# Nanobody design against Na(+)-translocating NADH-quinone reductase subunit B

The starting design was a 121-residue nanobody that laid its CDR3 along a loop and a neighbouring helix of the target, Na(+)-translocating NADH-quinone reductase subunit B. All structures and binding effects here were computed, not measured.

Target sequence: MGIDFTNLQHHQPIQKVVIHSLDMALYQVSVVINNIEYYVKDPRGEILKAISPLHIQKLFDDIAYHAMVLRHSSAYDEMCGQPTRQQDNTLEVPYGKNGYY

Starting nanobody: QVQLVESGGGLVQAGGSLRLSCAASGFTFDVWRMEWYRQAPGKEREGSVARSSPGHGTRYADSVKGRFTISRDNAKNTVYLQMNSLKPEDTAVYYCNVLVFTRGSLVEEYWGQGTQVTVSA

Modelled complex:
Amino acid sequence: MGIDFTNLQHHQPIQKVVIHSLDMALYQVSVVINNIEYYVKDPRGEILKAISPLHIQKLFDDIAYHAMVLRHSSAYDEMCGQPTRQQDNTLEVPYGKNGYY
Amino acid sequence: QVQLVESGGGLVQAGGSLRLSCAASGFTFDVWRMEWYRQAPGKEREGSVARSSPGHGTRYADSVKGRFTISRDNAKNTVYLQMNSLKPEDTAVYYCNVLVFTRGSLVEEYWGQGTQVTVSA
């Protein structure tokens, strides 16, 4: 599921902004709207990427959301041997200006 | 390639006015937030002094609110900063800034080279 960044202003306040940590120091971002998660796309329909979570945070400065979190695969889940988590071994921690703005 | 070029700086007496311009190219101008920053000599760069966010309006730092007005002309791909009631403490190099997706959908931040504003007592 994907959503164009320029359309996010029509869905405020966003339930959650999720920063995805990928390999090779790349980040993607998704938003949760009405309990559905959408990856954020550029105007050409390609999934947005950033080299820093700070760039994603700055990008969302004008957009209202209830939470912003960083999500990536968790070494903890591998240590615990939990094969039945969601699609992958997901860990979310609060990021940035955290919470209510 | 994204390019931001500031102009309109100069020397002005306290109480005077200047209008700065930032000509932009290399991206879809009318959908992206544009900001003005400034850096006084020998000091760290201040946070954004003026912001124009399409669909979200404008914002100003407390130190310039009521005196500065940001505006944009989408036909010319240009953002302006109207600076009125200038004070000596407004003396700084003023920089235009944008955070935008360019090639490969990568989010990148771009700065102009700056334009000097000097306000004499």

Numbering runs sequentially along each chain, without an antibody numbering scheme. The binder's CDR3 paired backbone to backbone with target Lys49 and covered target Phe5, Leu48 and Leu59. Binder Glu35, Tyr37, Asn97 and Glu109 surrounded target Lys58, while CDR1 and CDR2 met target Asp61 and Asp62.

Round 1. Valine 31 to leucine changed a CDR1 residue with no lasting target contact. The predicted effect on binding was a wash, and the starting design remained the running best. Leucine also found no steady partner, which probably explained the indifference.

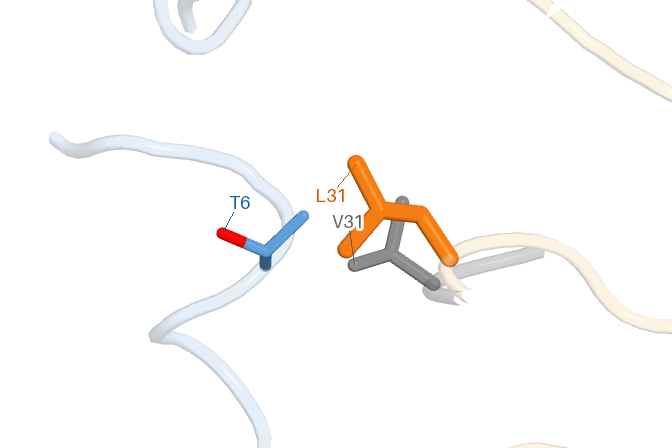
Valine 31 to leucine near target Thr6, with the old side chain gray, the new one orange and target residues blue. These views use one predicted model apiece and draw its polar contacts as dashes; some don't hold up in repeat predictions, and the text doesn't count them.

Round 2. Phenylalanine 101 to isoleucine came with leucine 106 to methionine, both in CDR3. Phe101 had touched target Phe5, Asp42, Pro43, Leu48 and Leu59, and Leu106 target Lys49 and Ala50. According to the model, the pair likely enhanced binding, and it became the running best. Ile101 touched only target Leu48, Met106 kept the old partners, and binder Val107 reached target His55. The contacts did not explain the gain or single out either mutation.

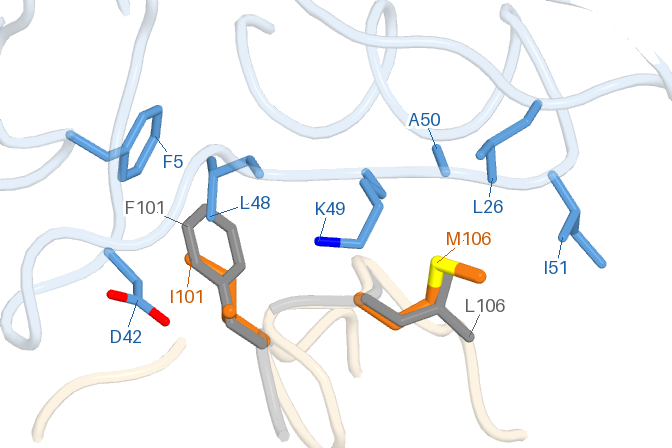
Phenylalanine 101 to isoleucine and leucine 106 to methionine, with target Phe5, Leu48, Lys49 and Ala50.

Round 3. Leucine 99 to methionine was paired with serine 105 to lysine. Leu99 had rested against target Lys58 and Leu59, while Ser105 hydrogen-bonded to target Asp42 and the Lys49 backbone. With both mutations, predicted affinity fell sharply. Met99 added target His55, but Lys105 only grazed Asp42 and lost the backbone pairing, a plausible cost.

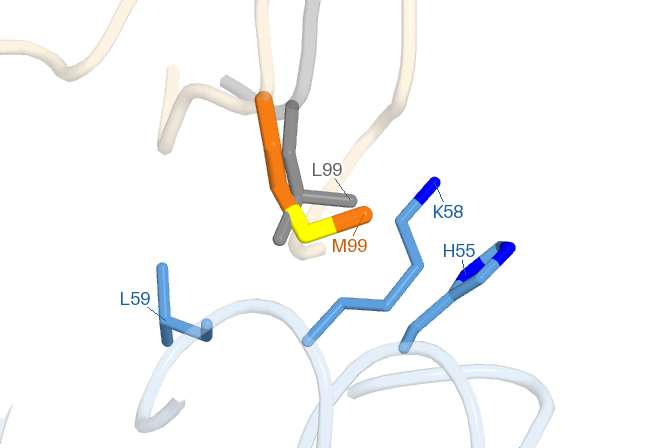
Leucine 99 to methionine, with target His55, Lys58 and Leu59.

Round 4. Glycine 104 to leucine accompanied serine 105 to phenylalanine. Both old residues had bonded to target Lys49 through their backbones, and Ser105 also to target Asp42. The model's verdict was a probable impairment. Leu104 lost steady contact; Phe105 kept the backbone pairing and lay against target Asp42, Arg44 and Glu46. A greasy ring may have been a poor substitute for a hydrogen bond among these charges.

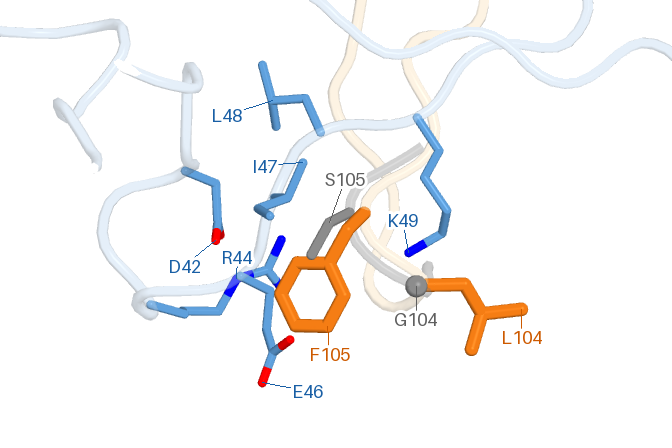
Glycine 104 to leucine and serine 105 to phenylalanine, with target Asp42, Arg44, Glu46 and Lys49.

Round 5. Leucine 99 to phenylalanine altered the side chain lying against target Lys58 and Leu59. By the model's account, it likely diminished binding greatly. The ring added target His55, but binder Glu35, Tyr37 and Asn97 all lost their bonds to Lys58. Its bulk probably disturbed that polar network.

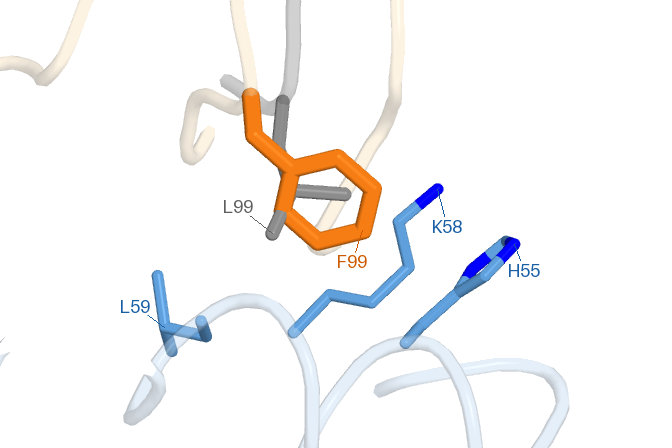
Leucine 99 to phenylalanine, with target His55, Lys58 and Leu59.

Round 6. Isoleucine 101 to tryptophan came with serine 105 to glutamate. Ile101 had touched target Leu48, and Ser105 had bonded to target Asp42 and Lys49. Carrying both, the binder was expected to lose affinity. Trp101 spread over target Lys41, Asp42 and Glu46 through Leu48, while Glu105 lost steady contact. The wider coverage apparently could not offset the missing bonds.

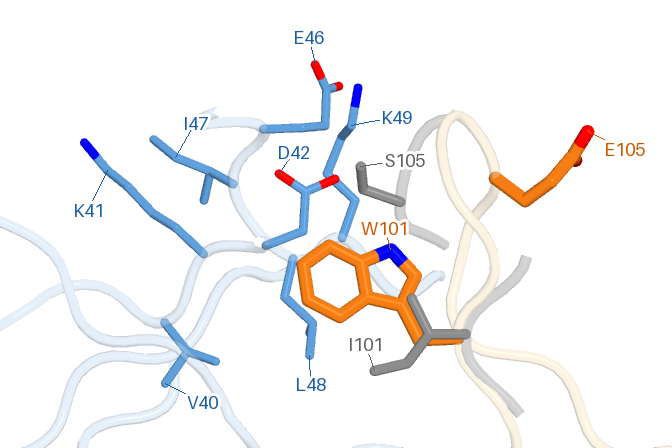
Isoleucine 101 to tryptophan and serine 105 to glutamate, with target Lys41, Asp42, Glu46, Leu48 and Lys49.

Round 7. Serine 53 to arginine replaced a CDR2 hydrogen bond donor to target Asp62. The computed result was a probable impairment. Arg53 formed a salt bridge with Asp62, but binder His56 left that residue and bonded to target Gln9. The long side chain may have displaced its neighbour despite the matching charge.

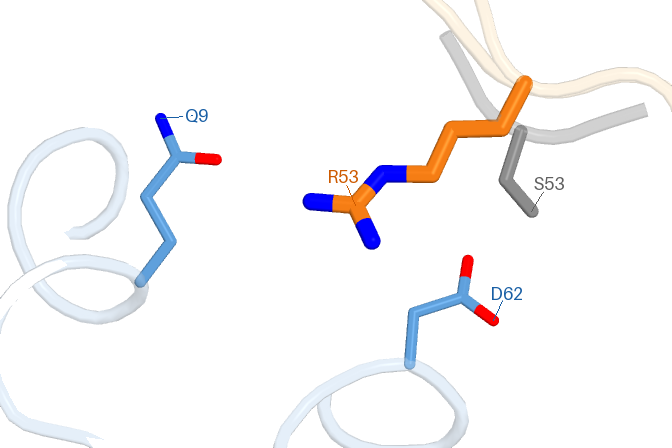
Serine 53 to arginine, with target Gln9 and Asp62.

Round 8. Serine 105 to glycine removed the side chain from a residue bonded to target Asp42 and Lys49. The model indicated likely enhanced binding, making this the running best. Gly105 held both partners through its backbone, and binder Leu99 regained target His55. Glycine's small size and flexibility probably let the loop settle against the target.

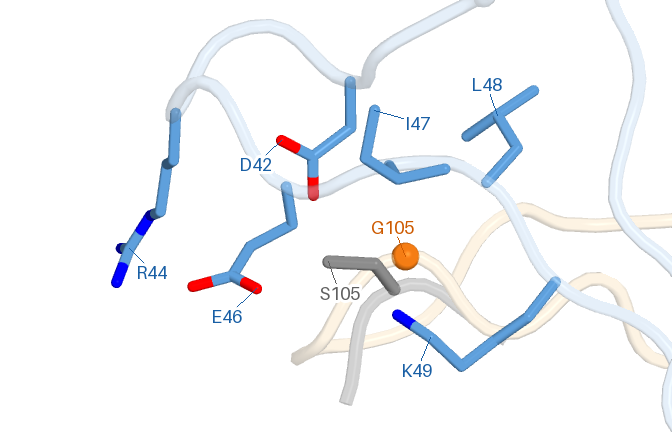
Serine 105 to glycine, with target Asp42, Glu46 and Lys49.

Round 9. Serine 53 to alanine was combined with asparagine 97 to leucine, at residues that had hydrogen-bonded to target Asp62 and Lys58, respectively. With these mutations, modelled affinity dropped steeply. Ala53 only brushed Asp62, Leu97 had no steady partner, and binder Glu35 lost its salt bridge to Lys58. Stripping polar partners from both charges was the likely cause.

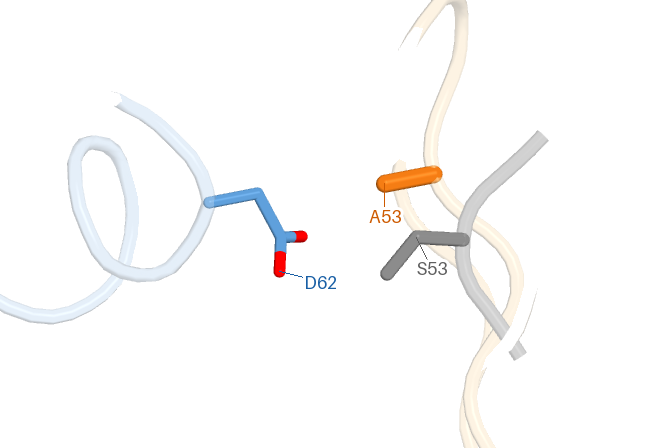
Serine 53 to alanine, with target Asp62.

Round 10. Arginine 103 to isoleucine came with glycine 104 to arginine. Arg103 had sat near the like-charged target Arg44, and Gly104's backbone had bonded to target Lys49. The prediction was a severe impairment. Ile103 gained a backbone bond to Arg44 and Arg104 kept the Lys49 bond, so the contacts offered no explanation. The turn may have needed glycine's flexibility.

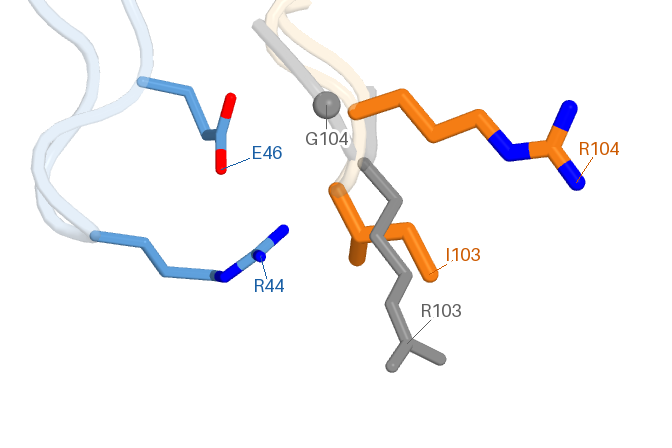
Arginine 103 to isoleucine and glycine 104 to arginine, with target Arg44 and Glu46.

Round 11. Isoleucine 101 to serine accompanied glycine 104 to proline. In the running best, Ile101 touched target Phe5, Leu48 and Leu59, and Gly104 bonded to target Lys49. From what the model said, binding likely diminished. Pro104 kept its bond, while Ser101 abandoned the hydrophobic patch to hydrogen-bond with target Asp42, probably a poor trade.

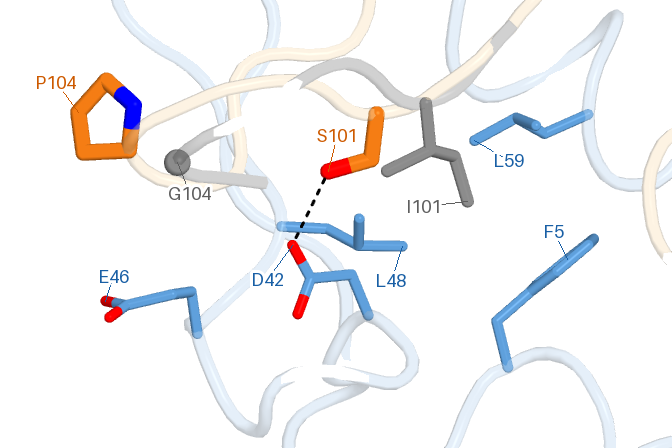
Isoleucine 101 to serine and glycine 104 to proline, with target Phe5, Asp42, Leu48 and Leu59.

Round 12. Arginine 103 to lysine was paired with glycine 105 to leucine. Arg103 had lain near target Arg44, and Gly105 had bonded to target Asp42 and Lys49. Given both changes, computed affinity fell heavily. Lys103 made no steady contact, and Leu105 touched target Glu46 but lost both backbone bonds, suggesting that its side chain pushed the loop away.

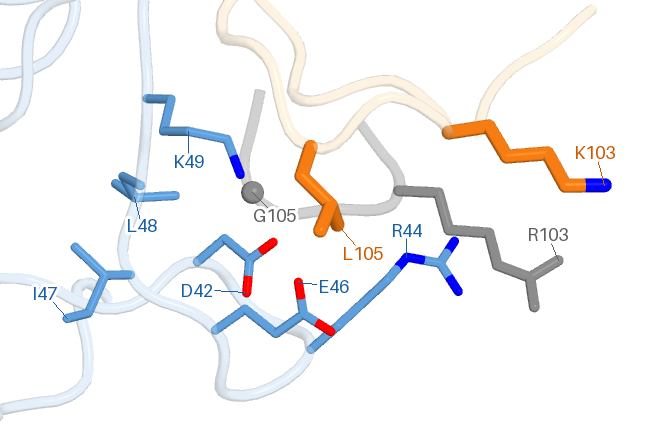
Arginine 103 to lysine and glycine 105 to leucine, with target Asp42, Arg44, Glu46 and Lys49.

Round 13. Serine 53 to glutamate came with arginine 103 to histidine. Ser53 had bonded to target Asp62, and Arg103 had neighboured target Arg44. The modelled outcome was a large impairment. His103 hydrogen-bonded to Arg44, but Glu53 put a negative charge beside Asp62, which binder His56 no longer touched. Repulsion probably outweighed the new bond.

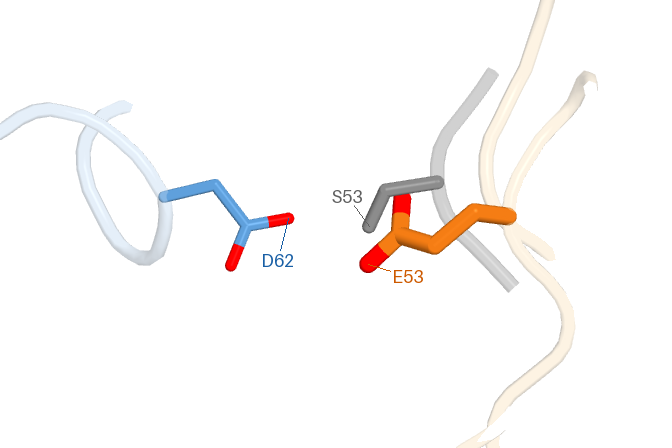
Serine 53 to glutamate, with target Asp62.

Round 14. Threonine 28 to asparagine accompanied valine 107 to isoleucine. Thr28, in CDR1, had no steady contact; Val107 had touched target Leu48, His55 and Leu59 and paired with the target's Lys49 backbone. The model suggested enhanced binding, and this became the running best. Asn28 stayed unengaged, while Ile107 kept those contacts and added target Ala50 and Ile56. Fuller hydrophobic packing was a plausible reason, though neither mutation was tested alone.

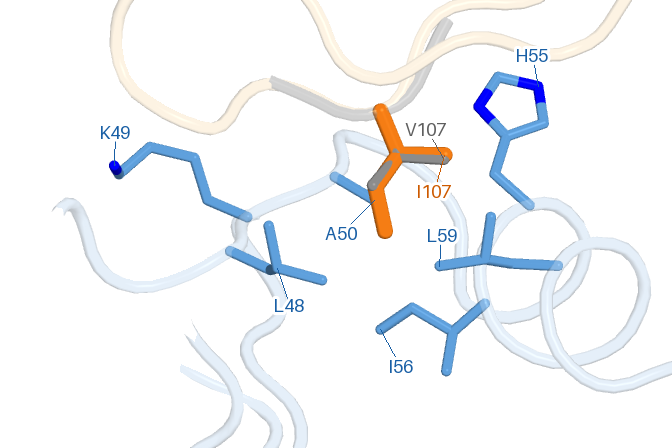
Valine 107 to isoleucine, with target Leu48, Ala50, His55, Ile56 and Leu59.

Round 15. Glycine 104 to isoleucine came with glycine 105 to aspartate. Both glycines had bonded to target Lys49, and Gly105 also to target Asp42. With the pair in place, predicted affinity fell substantially. The Lys49 bonds survived and Asp105 bonded to the target's Glu46 backbone, but its charge sat near Asp42. Repulsion and a stiffer turn may both have contributed.

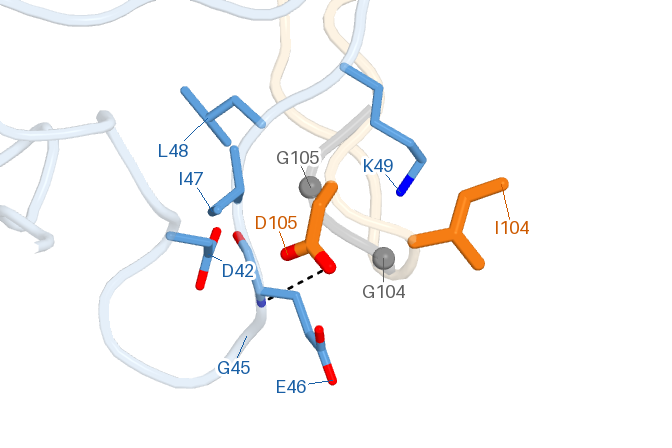
Glycine 104 to isoleucine and glycine 105 to aspartate, with target Asp42, Glu46 and Lys49.

Round 16. Serine 53 to aspartate was combined with isoleucine 101 to leucine. Ser53 had bonded to target Asp62, and Ile101 had touched target Phe5, Leu48 and Leu59. The prediction was a major impairment. Asp53 faced Asp62's like charge, while Leu101 kept Leu48 but exchanged Phe5 and Leu59 for target Asp42. Either change could have been responsible.

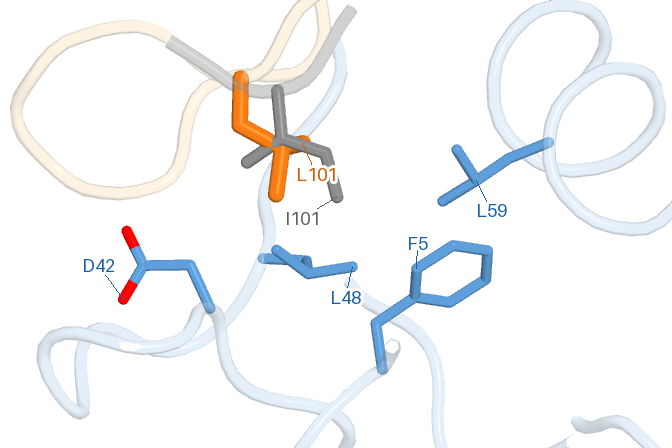
Isoleucine 101 to leucine, with target Phe5, Asp42, Leu48 and Leu59.

The best design overall came from round 14 and carried Asn28, Ile101, Gly105, Met106 and Ile107. It was predicted to bind far better than the start, with a confidently modelled interface.

Final nanobody: QVQLVESGGGLVQAGGSLRLSCAASGFNFDVWRMEWYRQAPGKEREGSVARSSPGHGTRYADSVKGRFTISRDNAKNTVYLQMNSLKPEDTAVYYCNVLVITRGGMIEEYWGQGTQVTVSA

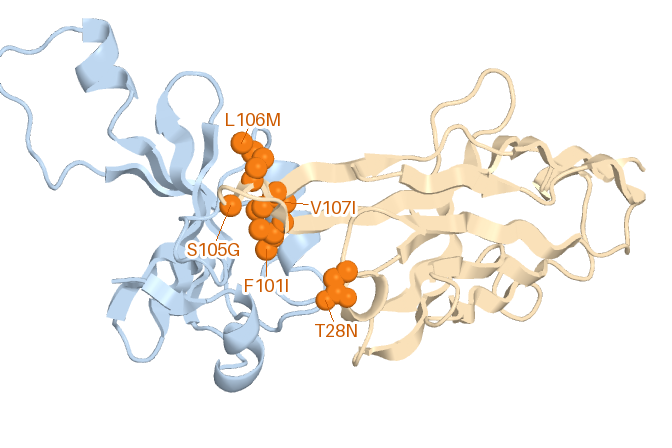
The final complex, with the target pale blue, the binder pale orange and side chains differing from the start as orange spheres.

The predictions favored moderate-sized aliphatic side chains over the target's hydrophobic surface: binder Leu99 beside Leu59, Ile101 against Phe5 and Leu48, Met106 by Ala50, and Ile107 reaching Ile56. They favored glycine at binder positions 104 and 105, whose backbones, with that of Ile107, held target Lys49. Target Lys58 was best served by binder Glu35, Tyr37, Asn97 and Glu109, and target Asp61 and Asp62 by binder Arg33, Arg51 and a small hydrogen bond donor, Ser53.

The predictions disfavored an aromatic ring at binder position 99, arginine at 53, acids facing target Asp42 or Asp62, and bulk at 104 or 105. No design replacing binder Arg103 improved, despite its like-charged neighbour, although that evidence, like much of the rest, came from paired mutations.